# Designing a nanobody against a DUF1257 protein

An arginine, with its long hydrocarbon stem and charged tip, sits in a loop beside the strands of this site. It belongs to the target, a DUF1257 domain-containing protein from Micrococcaceae. Every structure and every change in binding described here is computed rather than observed.

Target sequence: MSLEVFLIPAGIMAVKAAQELHNAKNRQYEQAFESTRIQDQQLLIEGLDALGITEHQVQGELVTAQTKAGEAVFVRESDRYLAQIRNEQEATGALVQQLHSAVGQILQRRNVEKVQAQARTMGMRLMEQRAVDGSVQLVFEEA

Starting nanobody: EVQLVESGGGLVQAGGSLRLSCVASGITISGRLMAWYRQPPGNERDWVATIVLSSKYYADSVKGRFTVSRDNAKNTLYLQMNSLEPEDTATYYCWDWFENIWGQGTLVTVSS

Structure prediction before any mutation:
């Protein structure tokens, strides 16, 4: 047990060091899960498809997918999905960021289509559609 | 080194119960995605149950009869099998997703 030399400070610091080692060991697996803002399974799958991650399986609310960095699992806890790529904590974070961007674009596109459909039922015609700092601006004319 | 060791298999009559254990070493099982699989004689390995965080999932063929659980203090995963049927005869394996490590298996034989 004396194979490594630890800097053992007096009193409070020694207790903190031991607790930090214990906490780090316990955090190793649980911290590998990254929280997403995605609640809906279908939307999760559509986001994965948009990223080219098309090999996925569903088991109840559990989703698994094959990514370039390895197999990912998505576990629905409470009101959102948590994500983990096998043995890849940094790649998990990158995947979650990419997934949020893809899902955001899917939702934006759906909302644009909804507004256009509603406008058509009201006899309005689309005059302009343009990107404005990541948003989409739609301008209509009454017919 | 990560190891999983199953135990608790044996011969039981139809309608009976068994509890399988999977003792883990080299990892702390709390929160981990772990599963039970089974391989009937002469057949492929089939998924039985999965536990991850607070969630549990079951194959349709065992739902309502089998319960997966874990005792974090004993670092042990359990499979409680009730209302056993001859079709449940198989070697049962414990699996850890993160390390992709299997146990050696424990044989369950259900006689009619």
């Amino acid at each position: 047990m004396s194979l490594e030399v630890f800097l053992i400070p007096a009193g409070i610091m020694a207790v903190k060091a031991a607790q930090e080692l214990h906490n780090a060991k316990n955090r190793q697996y649980e911290q590998a899960f990254e929280s997403t803002r995605i609640q809906d399974q279908q939307l999760l799958i559509e986001g994965l498809d948009a990223l080219g991650i098309t090999e996925h399986q569903v088991q109840g609310e559990l989703v698994t997918a094959q990514t370039k960095a390895g197999e990912a699992v998505f576990v629905r806890e409470s009101d959102r999905y948590l994500a983990q790529i096998r043995n890849e904590q940094e790649a998990t974070g990158a995947l979650v960021q990419q997934l949020h961007s893809a899902v955001g674009q899917i939702l934006q596109r759906r909302n644009v289509e909804k507004v256009q459909a509603q406008a058509r039922t009201m006899g309005m015609r689309l005059m302009e559609q343009r990107a404005v700092d990541g948003s989409v601006q739609l301008v209509f004319e009454e017919a | 080194e990560v190891q999983l060791v199953e135990s608790g298999g044996g011969l039981v009559q139809a309608g009976g119960s068994l509890r399988l254990s999977c003792v883990a070493s080299g990892i702390t099982i709390s929160g981990r995605l772990m599963a039970w699989y089974r391989q009937p004689p002469g057949n492929e390995r089939d998924w039985v149950a999965t536990i991850v965080l607070s969630s549990k999932y079951y194959a349709d063929s065992v739902k309502g009869r089998f319960t997966v659980s874990r005792d974090n203090a004993k670092n042990t995963l359990y499979l409680q099998m009730n209302s056993l049927e001859p079709e449940d005869t198989a070697t049962y394996y414990c699996w850890d997703w993160f390390e992709n490590i299997w146990g050696q298996g424990t044989l369950v034989t259900v006689s009619s």

Numbering is sequential along each chain, not by an antibody scheme. Mutations are always in the nanobody, and target residues are marked as such.

The starting design lays its binding loops, CDR1, CDR2 and CDR3, across the target's strands and neighbouring loops. L33 rests on target V73, S54 and S55 hydrogen-bond to target E77, and W97 lies against target R86. This design is the first running best.

## Variant 1

Problem: How does F98I, in CDR3, compare with the start?

Solution: It scores above the start and becomes the running best. The phenylalanine lay against target Y29, Q84 and N87, whereas the smaller, branched isoleucine only grazes target Q84, R86 and N87. The contacts do not explain the gain.

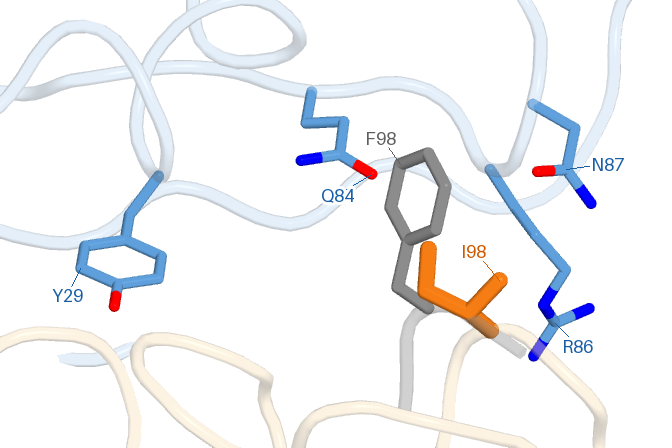
F98I near target Y29, Q84, R86 and N87, with the old side chain gray, the new one orange and target residues blue. Each close-up shows one of several predicted models, with close polar atoms joined by dashes; the text goes by what most predictions agree on, which may be fewer bonds.

## Variant 2

Problem: What happens with S55Y/Y57F/W97Y/I98Y, which places aromatic rings in CDR2 and CDR3?

Solution: The variant scores far below the running best and has no reliable placement. The mutations remove the S55 hydroxyl that bonded to target E77 and the W97 ring that bonded to target E71, but their effects cannot be separated.

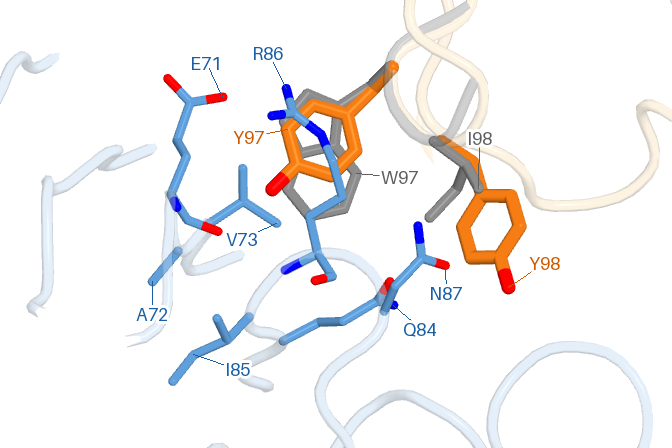
W97Y/I98Y laid onto the earlier pose, near target E71, V73, Q84 and R86.

## Variant 3

Problem: How does S30G/L33M/S55I/I98P, spanning all three loops, fare?

Solution: It scores far below the running best. M33 keeps leucine's contact with target V73. I55 leans on target V75 and E77, but both it and S54 lose their hydrogen bonds to E77. Leaving that carboxylate without these partners may be costly, although the glycine and proline could also disturb their loops.

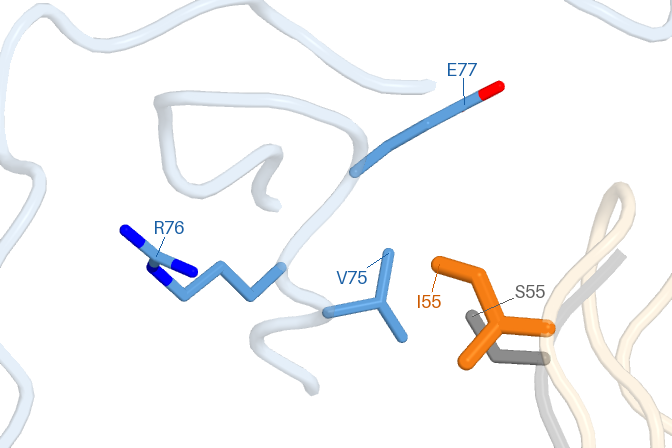
S55I beside target V75, R76 and E77.

## Variant 4

Problem: What does S30G/L53G/S54T/S55K, in CDR1 and CDR2, do?

Solution: The result scores far below the running best, and the pose shifts. G53 has no side chain to cover target F33 and E77 as leucine did. T54 and K55 merely brush target E77, where the serines made hydrogen bonds. A lysine near a glutamate does not guarantee a salt bridge.

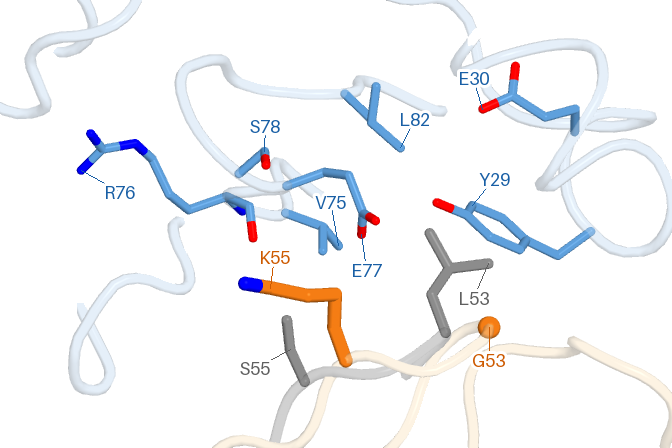
S55K/L53G with target Y29, V75, R76, E77 and S78.

## Variant 5

Problem: Where does S30V/L33V/Y57W/I98W, with two valines and two tryptophans, land?

Solution: It scores far below the running best. W57 adds a hydrogen bond to the backbone of target Q59, and W98 spreads over target Q31, Q84, R86, N87 and Q89, bonding to N87. V33, however, hardly reaches target V73. The added contacts may not repay that loss, though no mutation is isolated here.

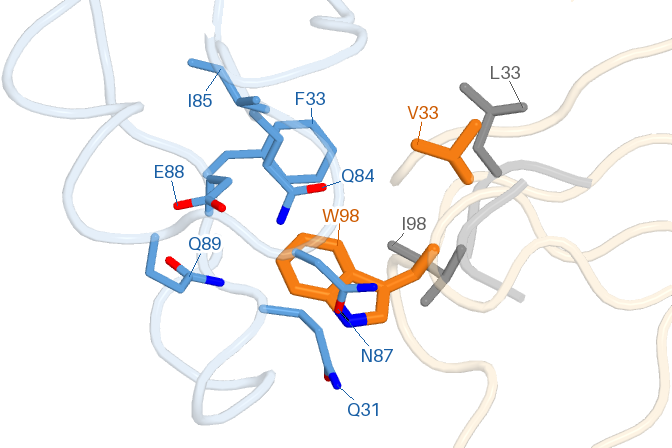
I98W/L33V with target Q31, F33, Q84, N87 and Q89.

## Variant 6

Problem: What comes of I29L/V52F/Y57D/I98F, which touches all three loops?

Solution: This variant scores above the running best and replaces it, so all four mutations carry forward, with position 98 back to phenylalanine. V52 contacted target F33 and V75; the larger F52 also reaches target E77 and L82, plausibly covering this mostly hydrophobic patch better. D57 trades tyrosine's packing against target E61 and L62 for a hydrogen bond to the E61 backbone. L29 makes no lasting contact, and F98 only light ones.

Elsewhere, L33 gains target L62 and V75, and framework Y37 bonds to target Q59. L53 loses target F33, and S54 and S55 lose their backbone bonds to target E77. The gain belongs to the mutations as a set.

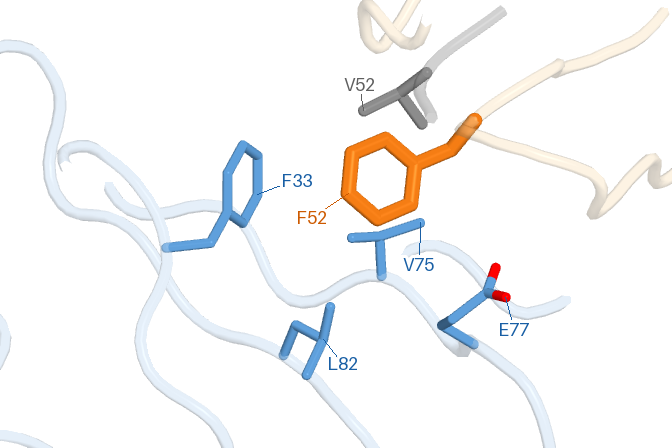
V52F among target F33, V75, E77 and L82.

## Variant 7

Problem: How does G31R/L53G/W97F/F98V, spread across the loops, compare?

Solution: It scores far below the new running best. R31 forms a salt bridge with target E77, but G53 and S55 lose their hold on that residue. F97 gains target F33 while giving up tryptophan's contacts with target E71 and A72 and its hydrogen bond to Q84. These losses may outweigh the new charge pair.

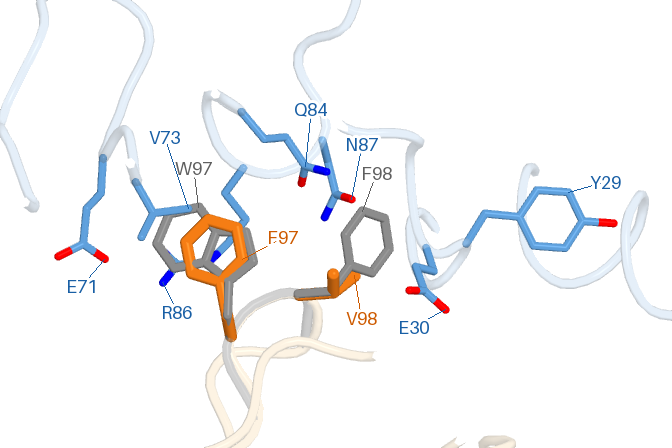
W97F/F98V near target E71, V73, Q84 and R86, with the old binder laid onto the new pose.

## Variant 8

Problem: What is the effect of W97F alone, in CDR3?

Solution: This mutation by itself scores far below the running best. Phenylalanine retains target V73 and R86, including the backbone bond to R86, but loses target E71, A72 and the hydrogen bond to Q84. It is smaller than tryptophan and lacks the ring NH, which probably explains the drop. New bonds from T28 and R32 to target Y29 do not rescue it.

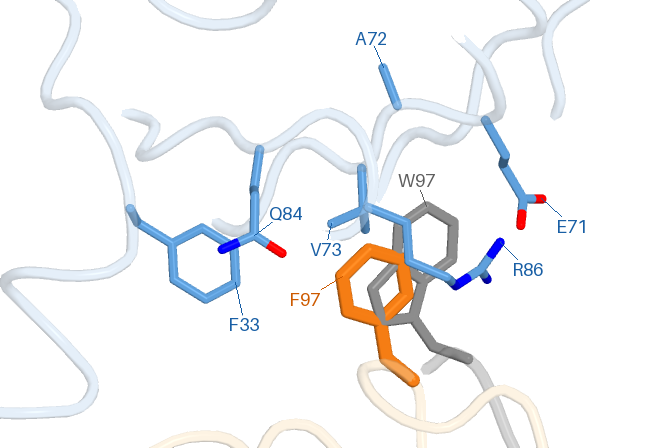
W97F with target E71, A72, V73, Q84 and R86.

## Variant 9

Problem: What follows from F52S/S54D/D57E/F98Y, mostly in CDR2?

Solution: The variant scores far below the running best, and its position on the target is uncertain. Serine removes the ring that covered target F33, V75 and L82, while D54 would put a negative charge near target E77. Either could contribute.

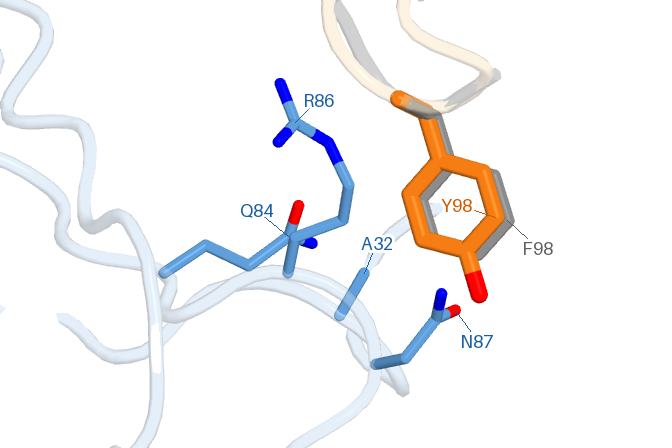
F98Y laid onto the earlier pose, near target Q84, R86 and N87.

## Variant 10

Problem: How does F52I, a hydrophobic exchange in CDR2, fare?

Solution: Isoleucine scores far below the running best. It keeps target F33 and V75 but loses target E77 and L82, leaving the same partners that valine had. Hydrophobicity alone seems insufficient, and the reach of the aromatic ring probably matters.

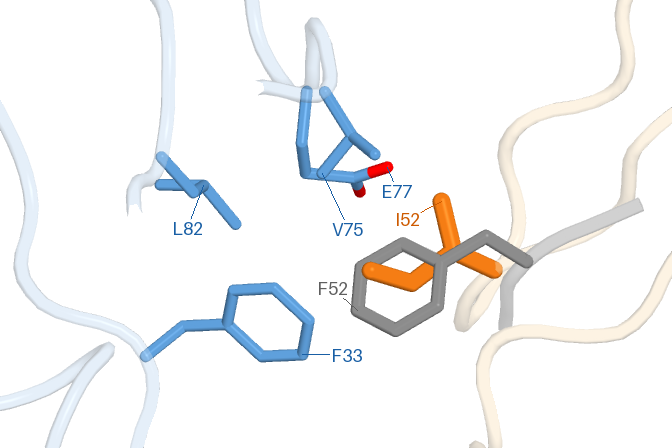
F52I among target F33, V75, E77 and L82.

## Variant 11

Problem: What does N100K, adding a positive charge to CDR3, do?

Solution: It scores below the running best. The asparagine rested against target R86, whereas lysine forms a salt bridge with target E71. W97 meanwhile loses its packing against target E71 and A72 and its bond to Q84. The new pair may come at the tryptophan's expense, despite extra hydrogen bonds from S55 and F98.

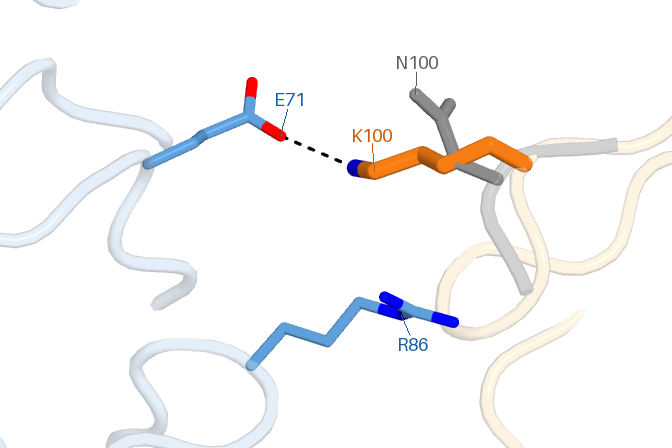
N100K with target E71 and R86.

## Variant 12

Problem: What happens when L33V shortens a CDR1 side chain?

Solution: The variant scores below the running best. Leucine spanned target L62, V73 and V75; valine keeps V75 and picks up target F33, but loses the other two. Y37 also lets go of target Q59, and W97 switches its side-chain bond from target Q84 to E71. Leucine's length appears to suit this hydrophobic strand surface.

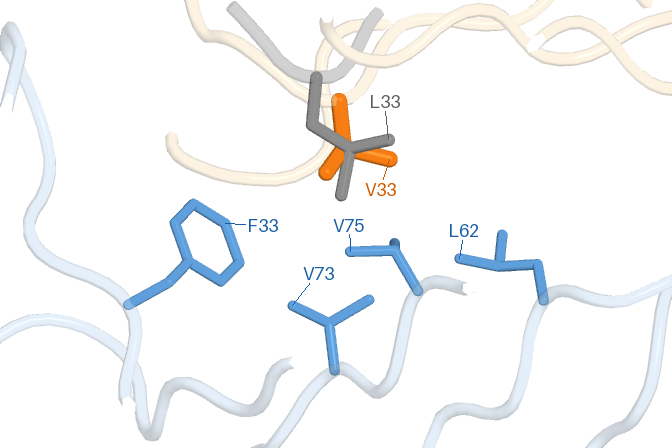
L33V with target F33, L62, V73 and V75.

## Variant 13

Problem: Where does W97D, an acid in CDR3, land?

Solution: It scores far below the running best, with no dependable binding arrangement. Aspartate might seem a partner for target R86, but it would also lie near the acidic target E71, and it is probably too small to replace the ring over target A72 and V73.

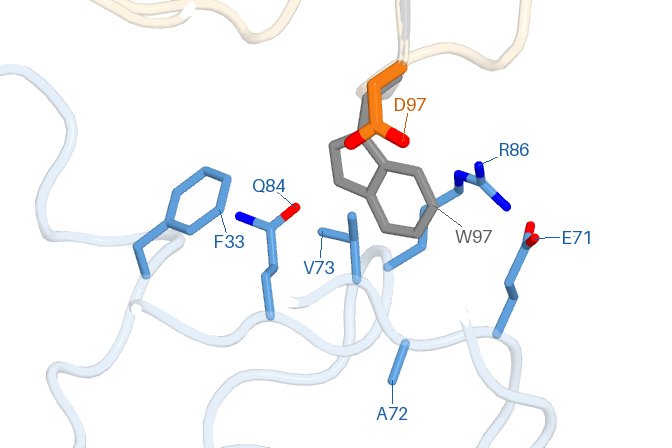
W97D laid onto the earlier pose, near target E71, A72, V73, Q84 and R86.

## Variant 14

Problem: How does D57L, which removes a charge from CDR2, compare?

Solution: Leucine scores far below the running best. It settles against target E61 and L62, but its side chain cannot make aspartate's hydrogen bond to the E61 backbone. L33 also loses target L62, which T50 now contacts. In this design, the polar bond seems worth more than the added packing.

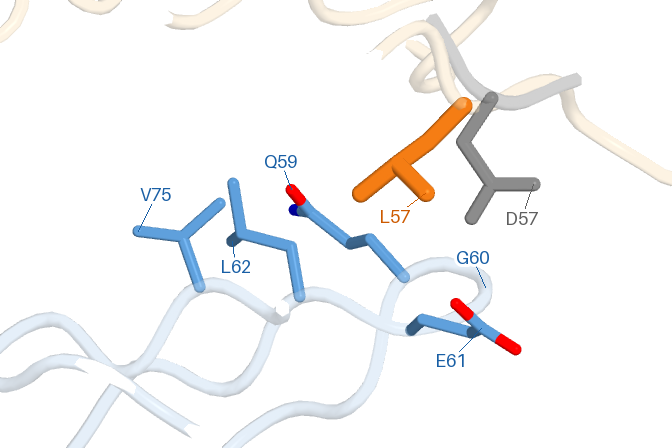
D57L beside target Q59, G60, E61 and L62.

## Variant 15

Problem: What comes of S54D/S55G/D57N/W97F, in CDR2 and CDR3?

Solution: The combination scores far below the running best and cannot be placed with confidence. It includes W97F, already costly alone. It also removes the S55 hydroxyl and introduces an acid near target E77, so the effect of D57N remains unknown.

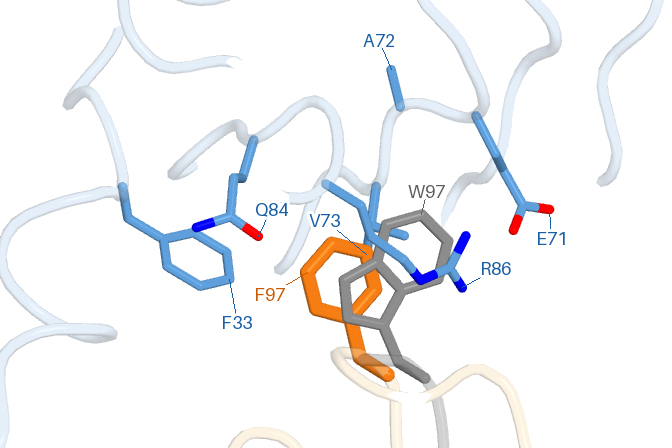
W97F with target E71, A72, V73, Q84 and R86.

## Variant 16

Problem: What does W97N, a small neutral amide in CDR3, do?

Solution: It scores far below the running best. Asparagine keeps the hydrogen bond to target Q84, the backbone bond to R86 and contact with V73. Packing against target E71, A72 and R86 disappears, and L33 loses target V73. Taken with W97F and W97D, this suggests that hydrogen bonding cannot substitute for tryptophan's broad surface.

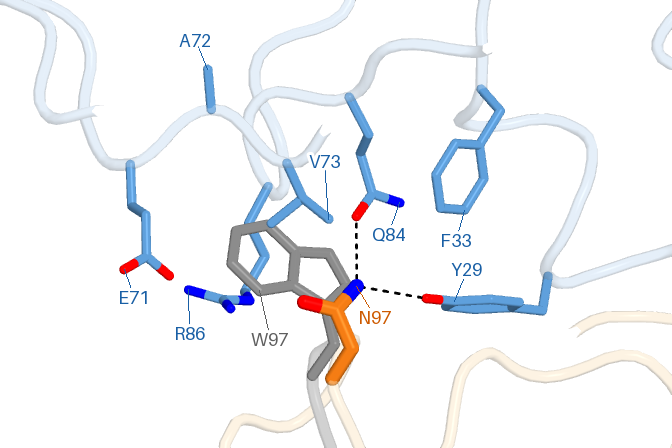
W97N with target E71, A72, V73, Q84 and R86.

## Variant 17

Problem: How does G31L/S54N/D57Q/N100E, across all three loops, fare?

Solution: This variant scores far below the running best, and no trustworthy pose emerges. Q57 lengthens the side chain that bonded to the target E61 backbone, and E100 puts an acid where lysine reached target E71. Without a pose, the cause is unresolved.

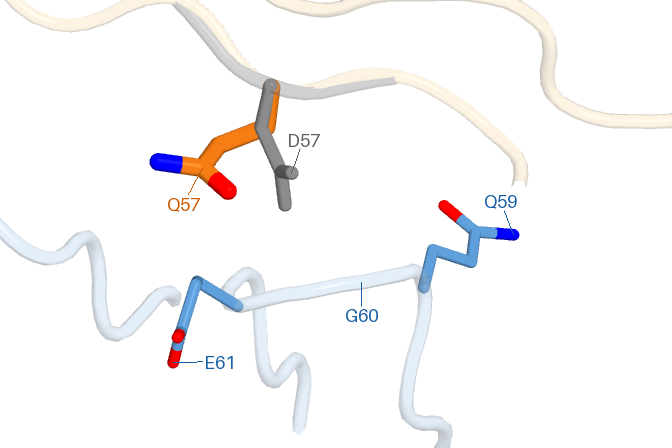
D57Q laid onto the earlier pose, near target Q59, G60 and E61.

## The final design

Variant 6 is the overall best. It differs from the start by I29L/V52F/Y57D and scores far above it in predicted binding, with a moderately confident interface.

Final nanobody: EVQLVESGGGLVQAGGSLRLSCVASGITLSGRLMAWYRQPPGNERDWVATIFLSSKDYADSVKGRFTVSRDNAKNTLYLQMNSLEPEDTATYYCWDWFENIWGQGTLVTVSS

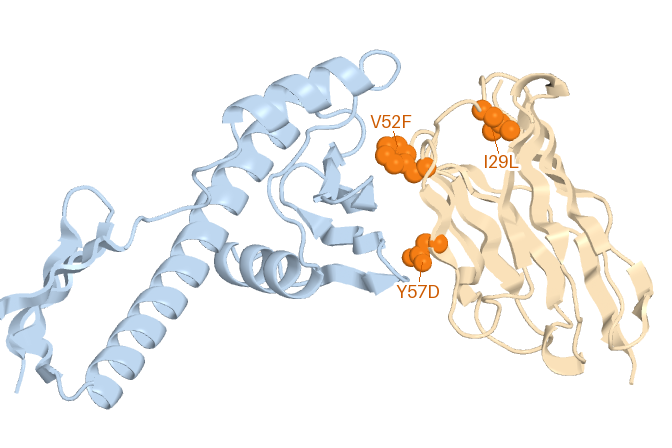
The final complex, with the target pale blue, the binder pale orange and side chains that differ from the start as orange spheres.

## What this target wants

The predictions favor large aromatics at two binder positions: tryptophan at 97, against target E71, A72, V73 and R86 with a bond to Q84, and phenylalanine at 52, over target F33, V75, E77 and L82. They favor leucine at 33, spanning target L62, V73 and V75, and aspartate at 57, bonding to the target E61 backbone. At 100, they prefer asparagine against target R86 to lysine.

L53 and S55 hold target E77, and framework Y37 and W47 meet target Q59, though none is tested alone. Position 98 ends with only light contact, and both isoleucine and phenylalanine appear in improved designs.

The predictions argue against shrinking the side chains at 33, 52 or 97, swapping D57 for leucine, or gaining a salt bridge at the cost of existing packing and hydrogen bonds.